# Nanobody substitutions at the interface with a DUF86 protein

The target was a DUF86 domain-containing protein from Lentisphaerota.

Target sequence: MNRDLDRIDHMLLSIEKILTITAVPYDEFMKSFEKQDAASLNFAILGEAAGRLSDEFRAGHPEIPWSSMIGMRNVLIHDYIKTDYRFIWEAAKKNLPSLKTELLKIRKSLS

Starting nanobody, numbered sequentially along the chain: QVQLQESGGGLVQPGGSLRLSCAASGTIDPDSLLGWYRQAPGKERELVASISSWPGPYYAESVEGRFTISRDNVKNTLYLQMNSLKPEDTAMYYCRDNYRLSWGQGTQVTVSS

In silico complex, binder last:
Amino acid sequence: MNRDLDRIDHMLLSIEKILTITAVPYDEFMKSFEKQDAASLNFAILGEAAGRLSDEFRAGHPEIPWSSMIGMRNVLIHDYIKTDYRFIWEAAKKNLPSLKTELLKIRKSLS
Amino acid sequence: QVQLQESGGGLVQPGGSLRLSCAASGTIDPDSLLGWYRQAPGKERELVASISSWPGPYYAESVEGRFTISRDNVKNTLYLQMNSLKPEDTAMYYCRDNYRLSWGQGTQVTVSS
């Protein structure tokens, strides 16, 4: 049984949800607290799952920006009142497609 | 534990410039989400600028175009170049490593005529 595989799958699910939520015009995202909250929650879930992977697992995959994901979760949890949704949008559009690709490669190597 | 120490604050006139530094006592993860935050009297602490591989440099609207965040991974130092300072920029400025949840002690910036 591979708990790392389960955590990678949780990350991929959260990524798919964020990509779906942000598949709208920027102005629509910025006017929708529901989409903003849903995207923020899924980024927090993504970072939590990344943080639950072992130190050894993360060290074995230096191509993944683990500390960025974990750091983003920490910002979302601790700075809740001051969340800047442009930050959420930019991370979704700039970073998630390549992360998804790399995580799928890792998942294939585990299965 | 990595400790953070801010410096470079001070008193300046409106339109002036300051450069804040945040030195780390040890190695910071190159992918860490590092940030500058500020807190004015009676206000909540707010993110001013952040830098990481995700999503890259980011700025609050109130400082965009005037402030520049940068980092030197060899020196383990984070910088904030503040240009065209305004009285509303007056605050205690803090650096933070959001991966390790570390704060510095802050450096005061005061913009007044």
């Amino acid at each position: 049984m591979n708990r790392d595989l389960d955590r990678i799958d949780h990350m991929l699910l959260s990524i798919e949800k964020i990509l779906t939520i942000t598949a709208v015009p920027y102005d629509e995202f910025m006017k929708s607290f529901e989409k903003q909250d849903a995207a923020s929650l899924n980024f927090a879930i993504l970072g939590e799952a990344a943080g639950r992977l072992s130190d050894e697992f993360r060290a074995g995959h230096p191509e993944i920006p683990w500390s960025s994901m974990i750091g983003m979760r920490n910002v979302l949890i601790h700075d809740y009142i001051k969340t800047d949704y442009r930050f959420i949008w930019e991370a979704a559009k700039k970073n998630l497609p390549s992360l998804k690709t790399e995580l799928l490669k890792i998942r294939k190597s585990l299965s | 534990q990595v400790q953070l120490q801010e410096s470079g604050g001070g008193l300046v006139q409106p339109g002036g410039s300051l450069r804040l530094s945040c030195a780390a006592s040890g190695t910071i993860d190159p992918d860490s989400l590092l940030g500058w935050y500020r807190q004015a009297p009676g206000k909540e602490r707010e993110l001013v600028a952040s830098i990481s591989s995700w999503p890259g440099p980011y700025y609050a609207e109130s400082v965009e175009g005037r402030f520049t965040i940068s980092r030197d991974n060899v020196k383990n130092t984070l910088y904030l170049q503040m240009n065209s300072l305004k009285p509303e920029d007056t605050a205690m400025y803090y650096c933070r490593d959001n991966y390790r949840l570390s704060w510095g002690q802050g450096t005061q910036v005061t913009v007044s005529s």

All structures and binding outcomes here were predicted by computer, and none was measured.

## The CDR2 loop

Substituting P to L at position 55 put the first mutant far ahead of the starting binder in predicted binding. In CDR2, proline had rested against target F87, E90 and A91. Leucine kept F87 and A91, left E90 and reached M72 and N95, probably filling this largely nonpolar patch more fully. Nearby, binder W54 gained a backbone hydrogen bond to target N95, and binder S52 replaced S53 in bonding to target S68. This mutant became the running best, the basis for further substitutions.

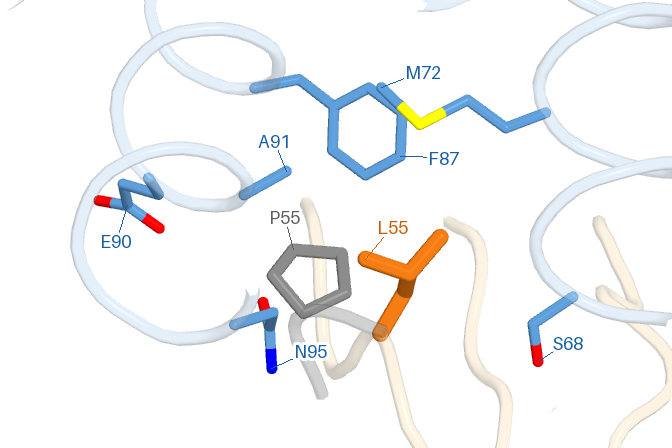
P to L at position 55 near target M72, F87, A91 and N95, with the old side chain gray, the new one orange and target residues blue. These views use one predicted model apiece and draw its polar contacts as dashes; some don't hold up in repeat predictions, and the text doesn't count them.

## The CDR1 and CDR3 loops

Introduced together, D to L at position 31 and R to T at position 96 greatly impaired predicted binding. D31 in CDR1 had touched target P65 and bonded through its backbone to S68, while R96 in CDR3 had only grazed target H78. The mutant could not be placed reliably on the target, and the two effects could not be separated.

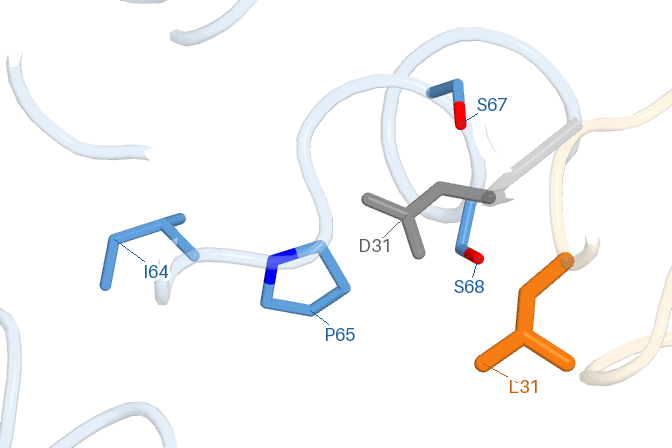
D to L at position 31, with target I64, P65, S67 and S68.

After R to H at position 96, the modelled binder held the target far more loosely than the running best did. Histidine found no stable partner, the binder shifted, and its D31 and S52 lost their hydrogen bonds to target S68. The light touch on target H78 hardly explained this. However, R96 had formed a salt bridge with target D79 in the starting complex, so its length and charge may have mattered.

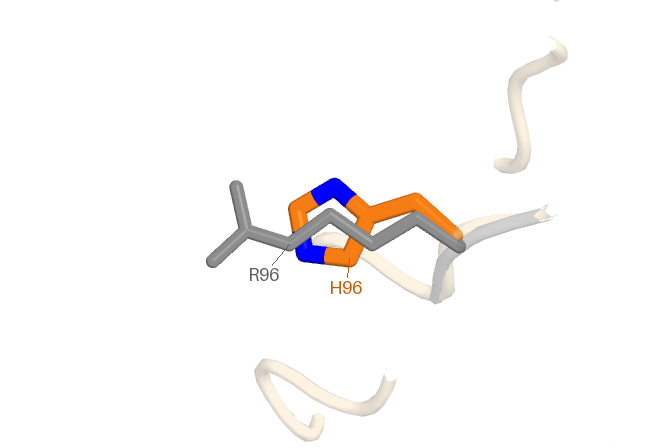
R to H at position 96, with the old binder laid onto the new pose and no target residue close enough to draw.

With N to R at position 98, the binder was expected to bind much less avidly. This CDR3 asparagine had lain against target G71 and V75, its backbone bonded to N74. No dependable arrangement emerged for the mutant, perhaps because a long, charged side chain did not fit so close to the target helix.

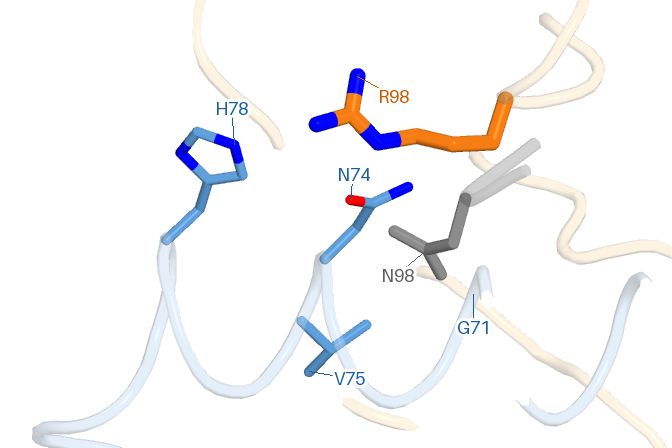
N to R at position 98, with target G71, N74, V75 and H78.

The mutant with Y to W at position 99 was judged far worse in computed binding. The CDR3 tyrosine had leaned on target S67 and I70, whereas tryptophan left the binder's placement uncertain. Its larger ring system may have crowded the site.

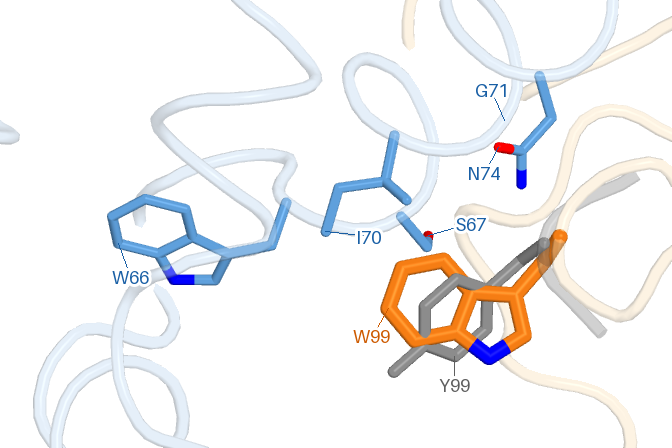
Y to W at position 99, with target W66, S67, I70, G71 and N74.

Predicted binding with D to G at position 29 roughly paralleled that of the running best, which was retained. Glycine gave up this CDR1 aspartate's hydrogen bond and packing with target S67. Binder D31, however, gained contact with S67 and bonds to the backbone of target W66 and S67, possibly compensating.

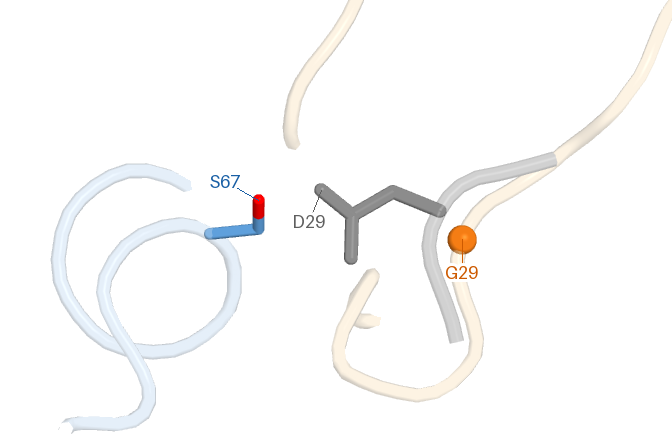
D to G at position 29, with target S67.

## CDR2 and the flanking loops

Substituting W to I at position 54 left the mutant behind the running best in predicted binding. The CDR2 tryptophan had spanned target P65, S68, M69, N95, L96 and L99. Isoleucine kept the backbone bond to N95 but lost M69, L96 and L99, suggesting that a hydrophobic side chain also needed size to reach them.

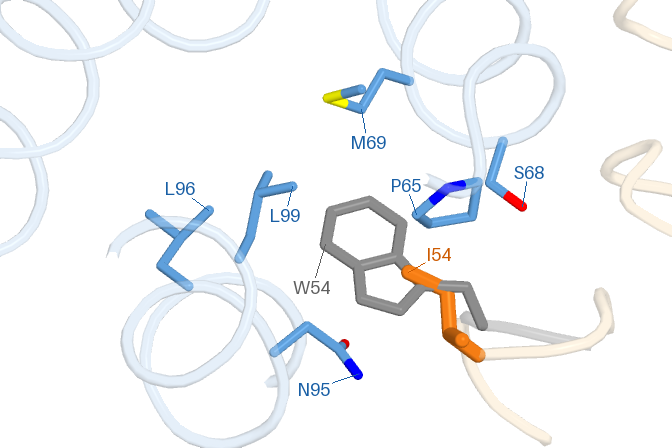
W to I at position 54, with target P65, S68, M69, N95, L96 and L99.

When introduced into CDR2, Y to H at position 58 improved predicted binding. Both rings hydrogen-bonded to target D84 and lay against D84 and F87. Binder E61 gained contact with target R86, while binder L55 lost target M72. These changes did not clearly explain the gain, although a compact polar ring may have suited the charged surroundings. This mutant became the running best.

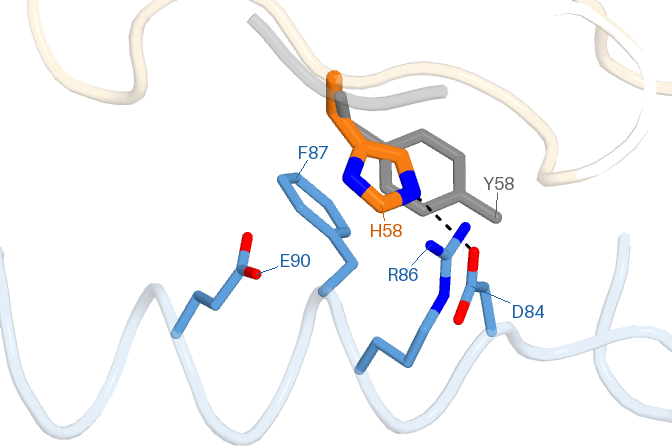
Y to H at position 58, with target D84, R86, F87 and E90.

After D to V at position 31 and S to A at position 32, the computed hold on the target was looser than that of the running best. V31 kept the backbone bonds to target S68 but lost P65, and both new CDR1 residues bonded through their backbones to target S67. Binder W54 and L55 lost packing against target L96 and N95, respectively. The added bonds apparently did not offset the lost packing, though neither substitution could be singled out.

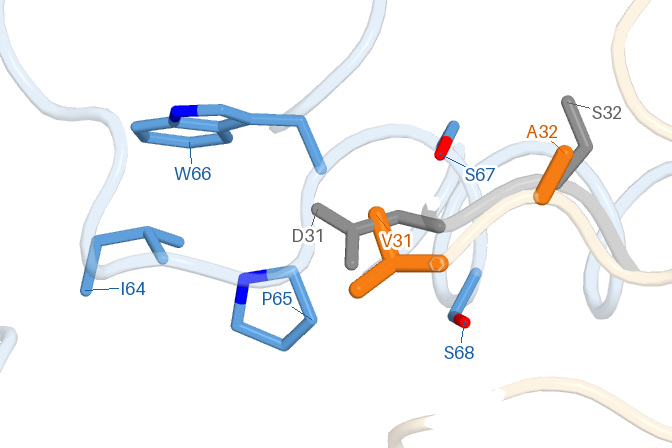
D to V at position 31 and S to A at position 32, with target P65, W66, S67 and S68.

With D to A at position 29 and L to M at position 101, the binder was expected to bind more avidly. Alanine lost the hydrogen bond to target S67, and binder D31 again picked up the backbone of target W66 and S67. In CDR3, leucine had touched target N74, whereas the longer, flexible methionine also reached H78. Glycine at position 29 had been neutral, hinting that methionine contributed, but it was not tested alone. Both substitutions entered the running best.

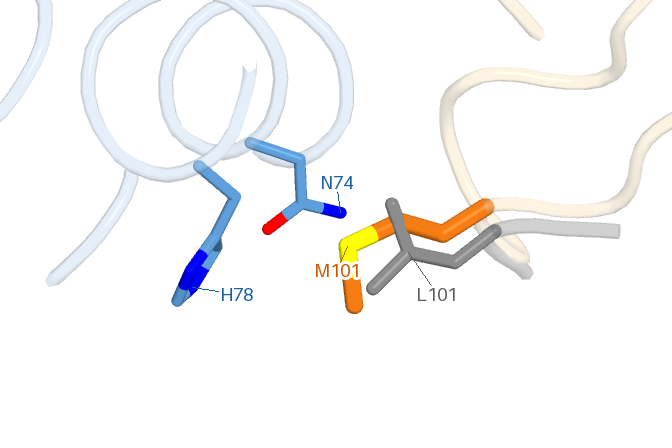
L to M at position 101, with target N74 and H78.

The mutant with P to K at position 30 was judged about equivalent in computed binding and was not kept. Neither residue made lasting contact with the target, consistent with this CDR1 side chain lying outside the interface.

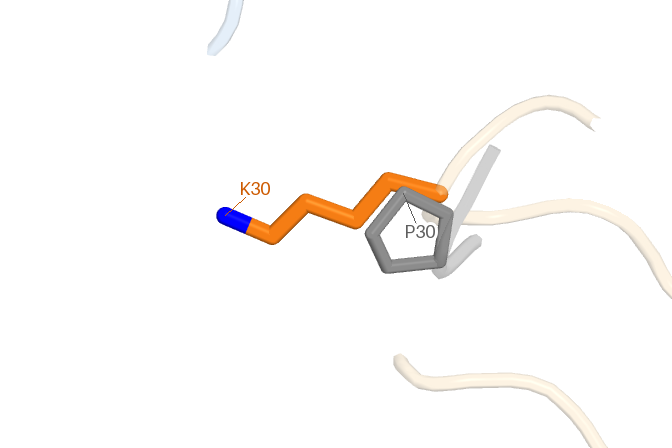
P to K at position 30, with no target residue close enough to draw.

Predicted binding with W to H at position 54 fell far below that of the running best. Histidine kept target P65 and the backbone bond to N95 but lost packing against S68, M69, N95, L96 and L99. Being both smaller and more polar than tryptophan could explain why it fared worse than isoleucine had.

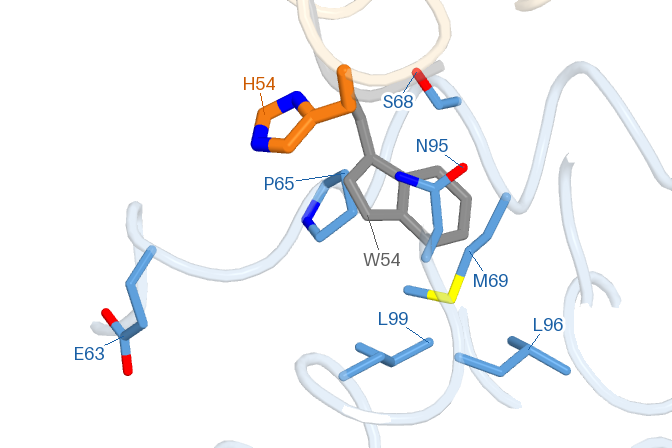
W to H at position 54, with target P65, S68, M69, N95, L96 and L99.

Substituting S to F at position 50 and Y to Q at position 59, both in CDR2, about matched the running best in predicted binding, and neither was kept. Phenylalanine pressed against target F87, which serine had only brushed, and glutamine preserved the backbone bond to target R86. Binder L55 lost target M72 and A91, so the new packing may have come at the expense of the old.

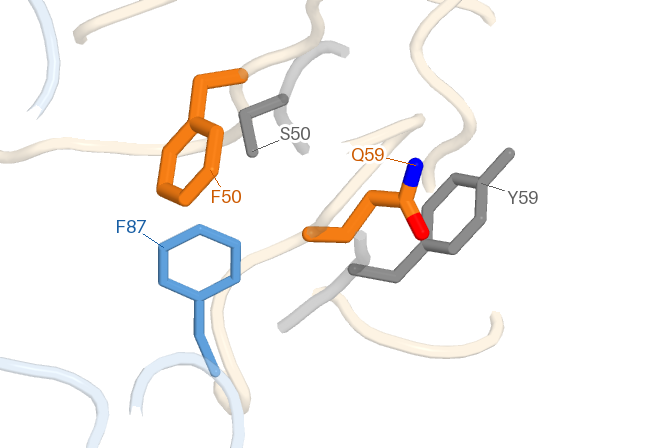
S to F at position 50 and Y to Q at position 59, with target F87.

Introducing H to Y at position 58, a reversion, impaired predicted binding. In the running best, histidine now hydrogen-bonded to both target D84 and E90. Tyrosine packed more broadly and bonded to D84 and the backbone of F87, but lost the bond to E90, while binder E61 lost packing against target R86. Histidine's ability to link the two acidic residues may have outweighed the extra surface.

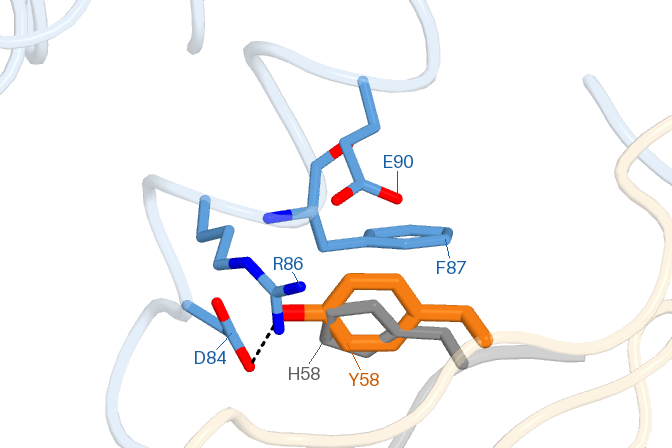
H to Y at position 58, with target D84, R86, F87 and E90.

## CDR1 and the surrounding contacts

After L to H at position 33, the modelled binder held the target far more loosely. This CDR1 leucine had sat against target M72 and F87, the patch shared with binder L55. Histidine touched G71 instead, and binder H58 lost its bond to target E90. A polar ring probably suited this hydrophobic site poorly.

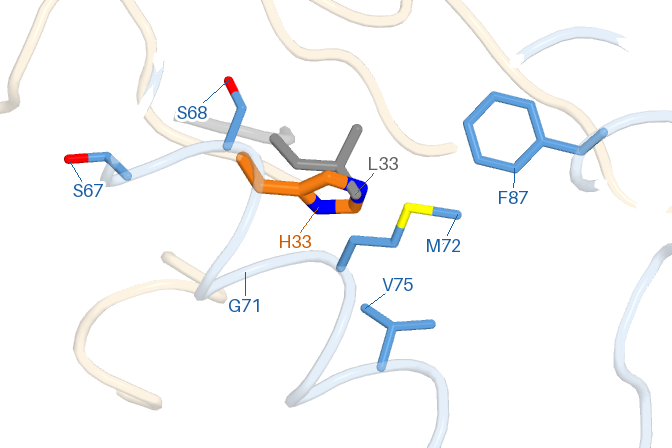
L to H at position 33, with target G71, M72, V75 and F87.

With D to E at position 31 and N to D at position 98, the binder was expected to bind much less avidly. Glutamate lost aspartate's bonds to the backbone of target W66 and S67, and binder H58 lost target R86 and E90. D98 kept asparagine's contacts but placed a charge against target G71 and V75, a possible further cost that the contacts did not reveal.

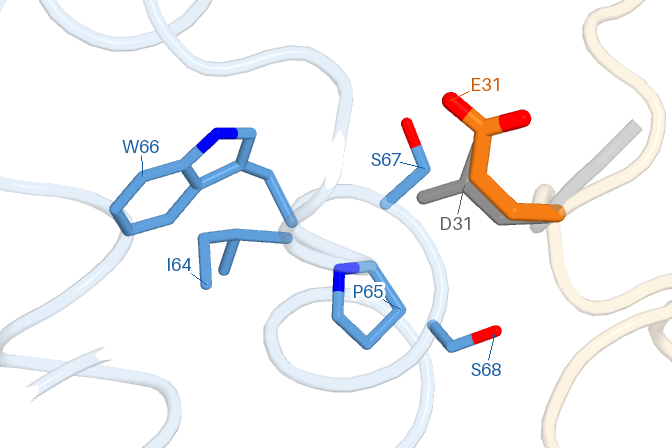
D to E at position 31, with target P65, W66, S67 and S68.

The mutant with Y to K at position 59 was judged about equal in computed binding and was not kept. Like tyrosine and glutamine, lysine bonded to target R86 through its backbone, which probably explained the tolerance for different side chains.

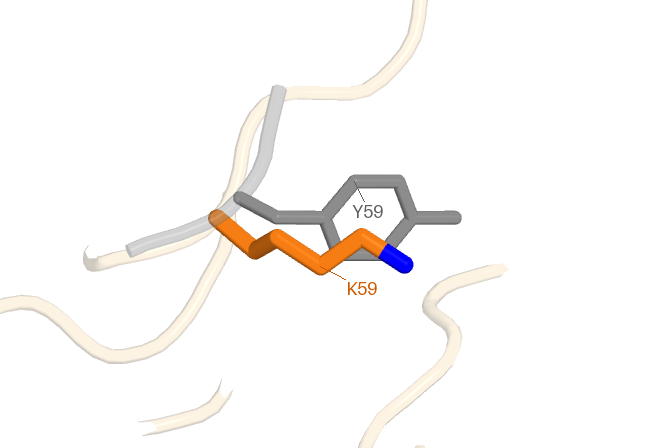
Y to K at position 59, with no target residue close enough to draw.

Predicted binding with D to E at position 31 alone fell below that of the running best. Glutamate kept the charge and the backbone bonds to target S68 but again missed the backbone of W66 and S67, suggesting that aspartate's shorter reach mattered. The loss was milder than in the double mutant, implying that D98 had added to it.

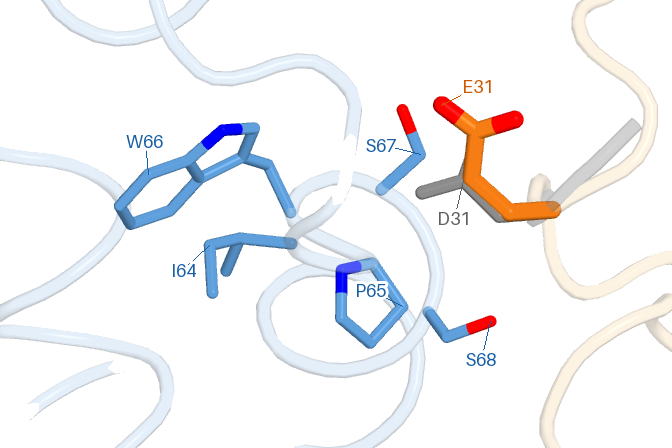
D to E at position 31 alone, with target P65, W66, S67 and S68.

## The assembled interface

The best design overall carried D to A at position 29, P to L at position 55, Y to H at position 58 and L to M at position 101. Its predicted binding far exceeded that of the starting nanobody, and its interface was modelled with confidence.

Final sequence: QVQLQESGGGLVQPGGSLRLSCAASGTIAPDSLLGWYRQAPGKERELVASISSWLGPHYAESVEGRFTISRDNVKNTLYLQMNSLKPEDTAMYYCRDNYRMSWGQGTQVTVSS

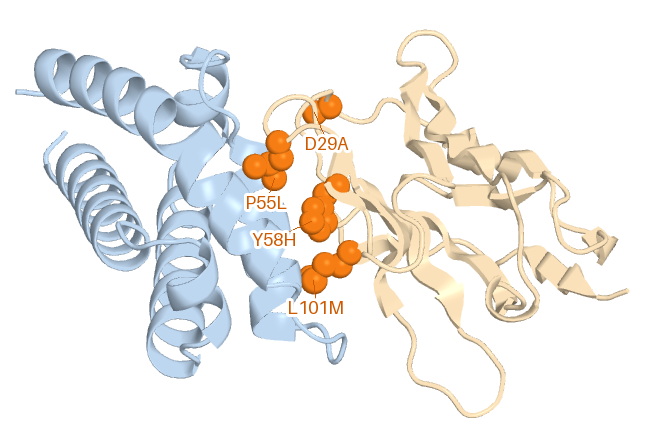
The final complex, with the target pale blue, the binder pale orange and side chains that differ from the start shown as orange spheres.

The predictions favored a hydrophobic center, with binder L33 and L55 against target M72 and F87 and the large W54 reaching target M69, L96 and L99. Around it, they favored closely fitted polar groups: binder D31 at the backbone of target W66 and S67, H58 between target D84 and E90, and R96 paired with target D79. Along the target helix from I70 to H78, they favored binder N98 and Y99, probably helped by M101.

Binder positions 29, 30 and 59 tolerated the changes tried. The predictions argued against histidine at 33, smaller side chains at 54, tyrosine at 58, glutamate at 31, loss of arginine at 96, charge at 98 and extra bulk at 99.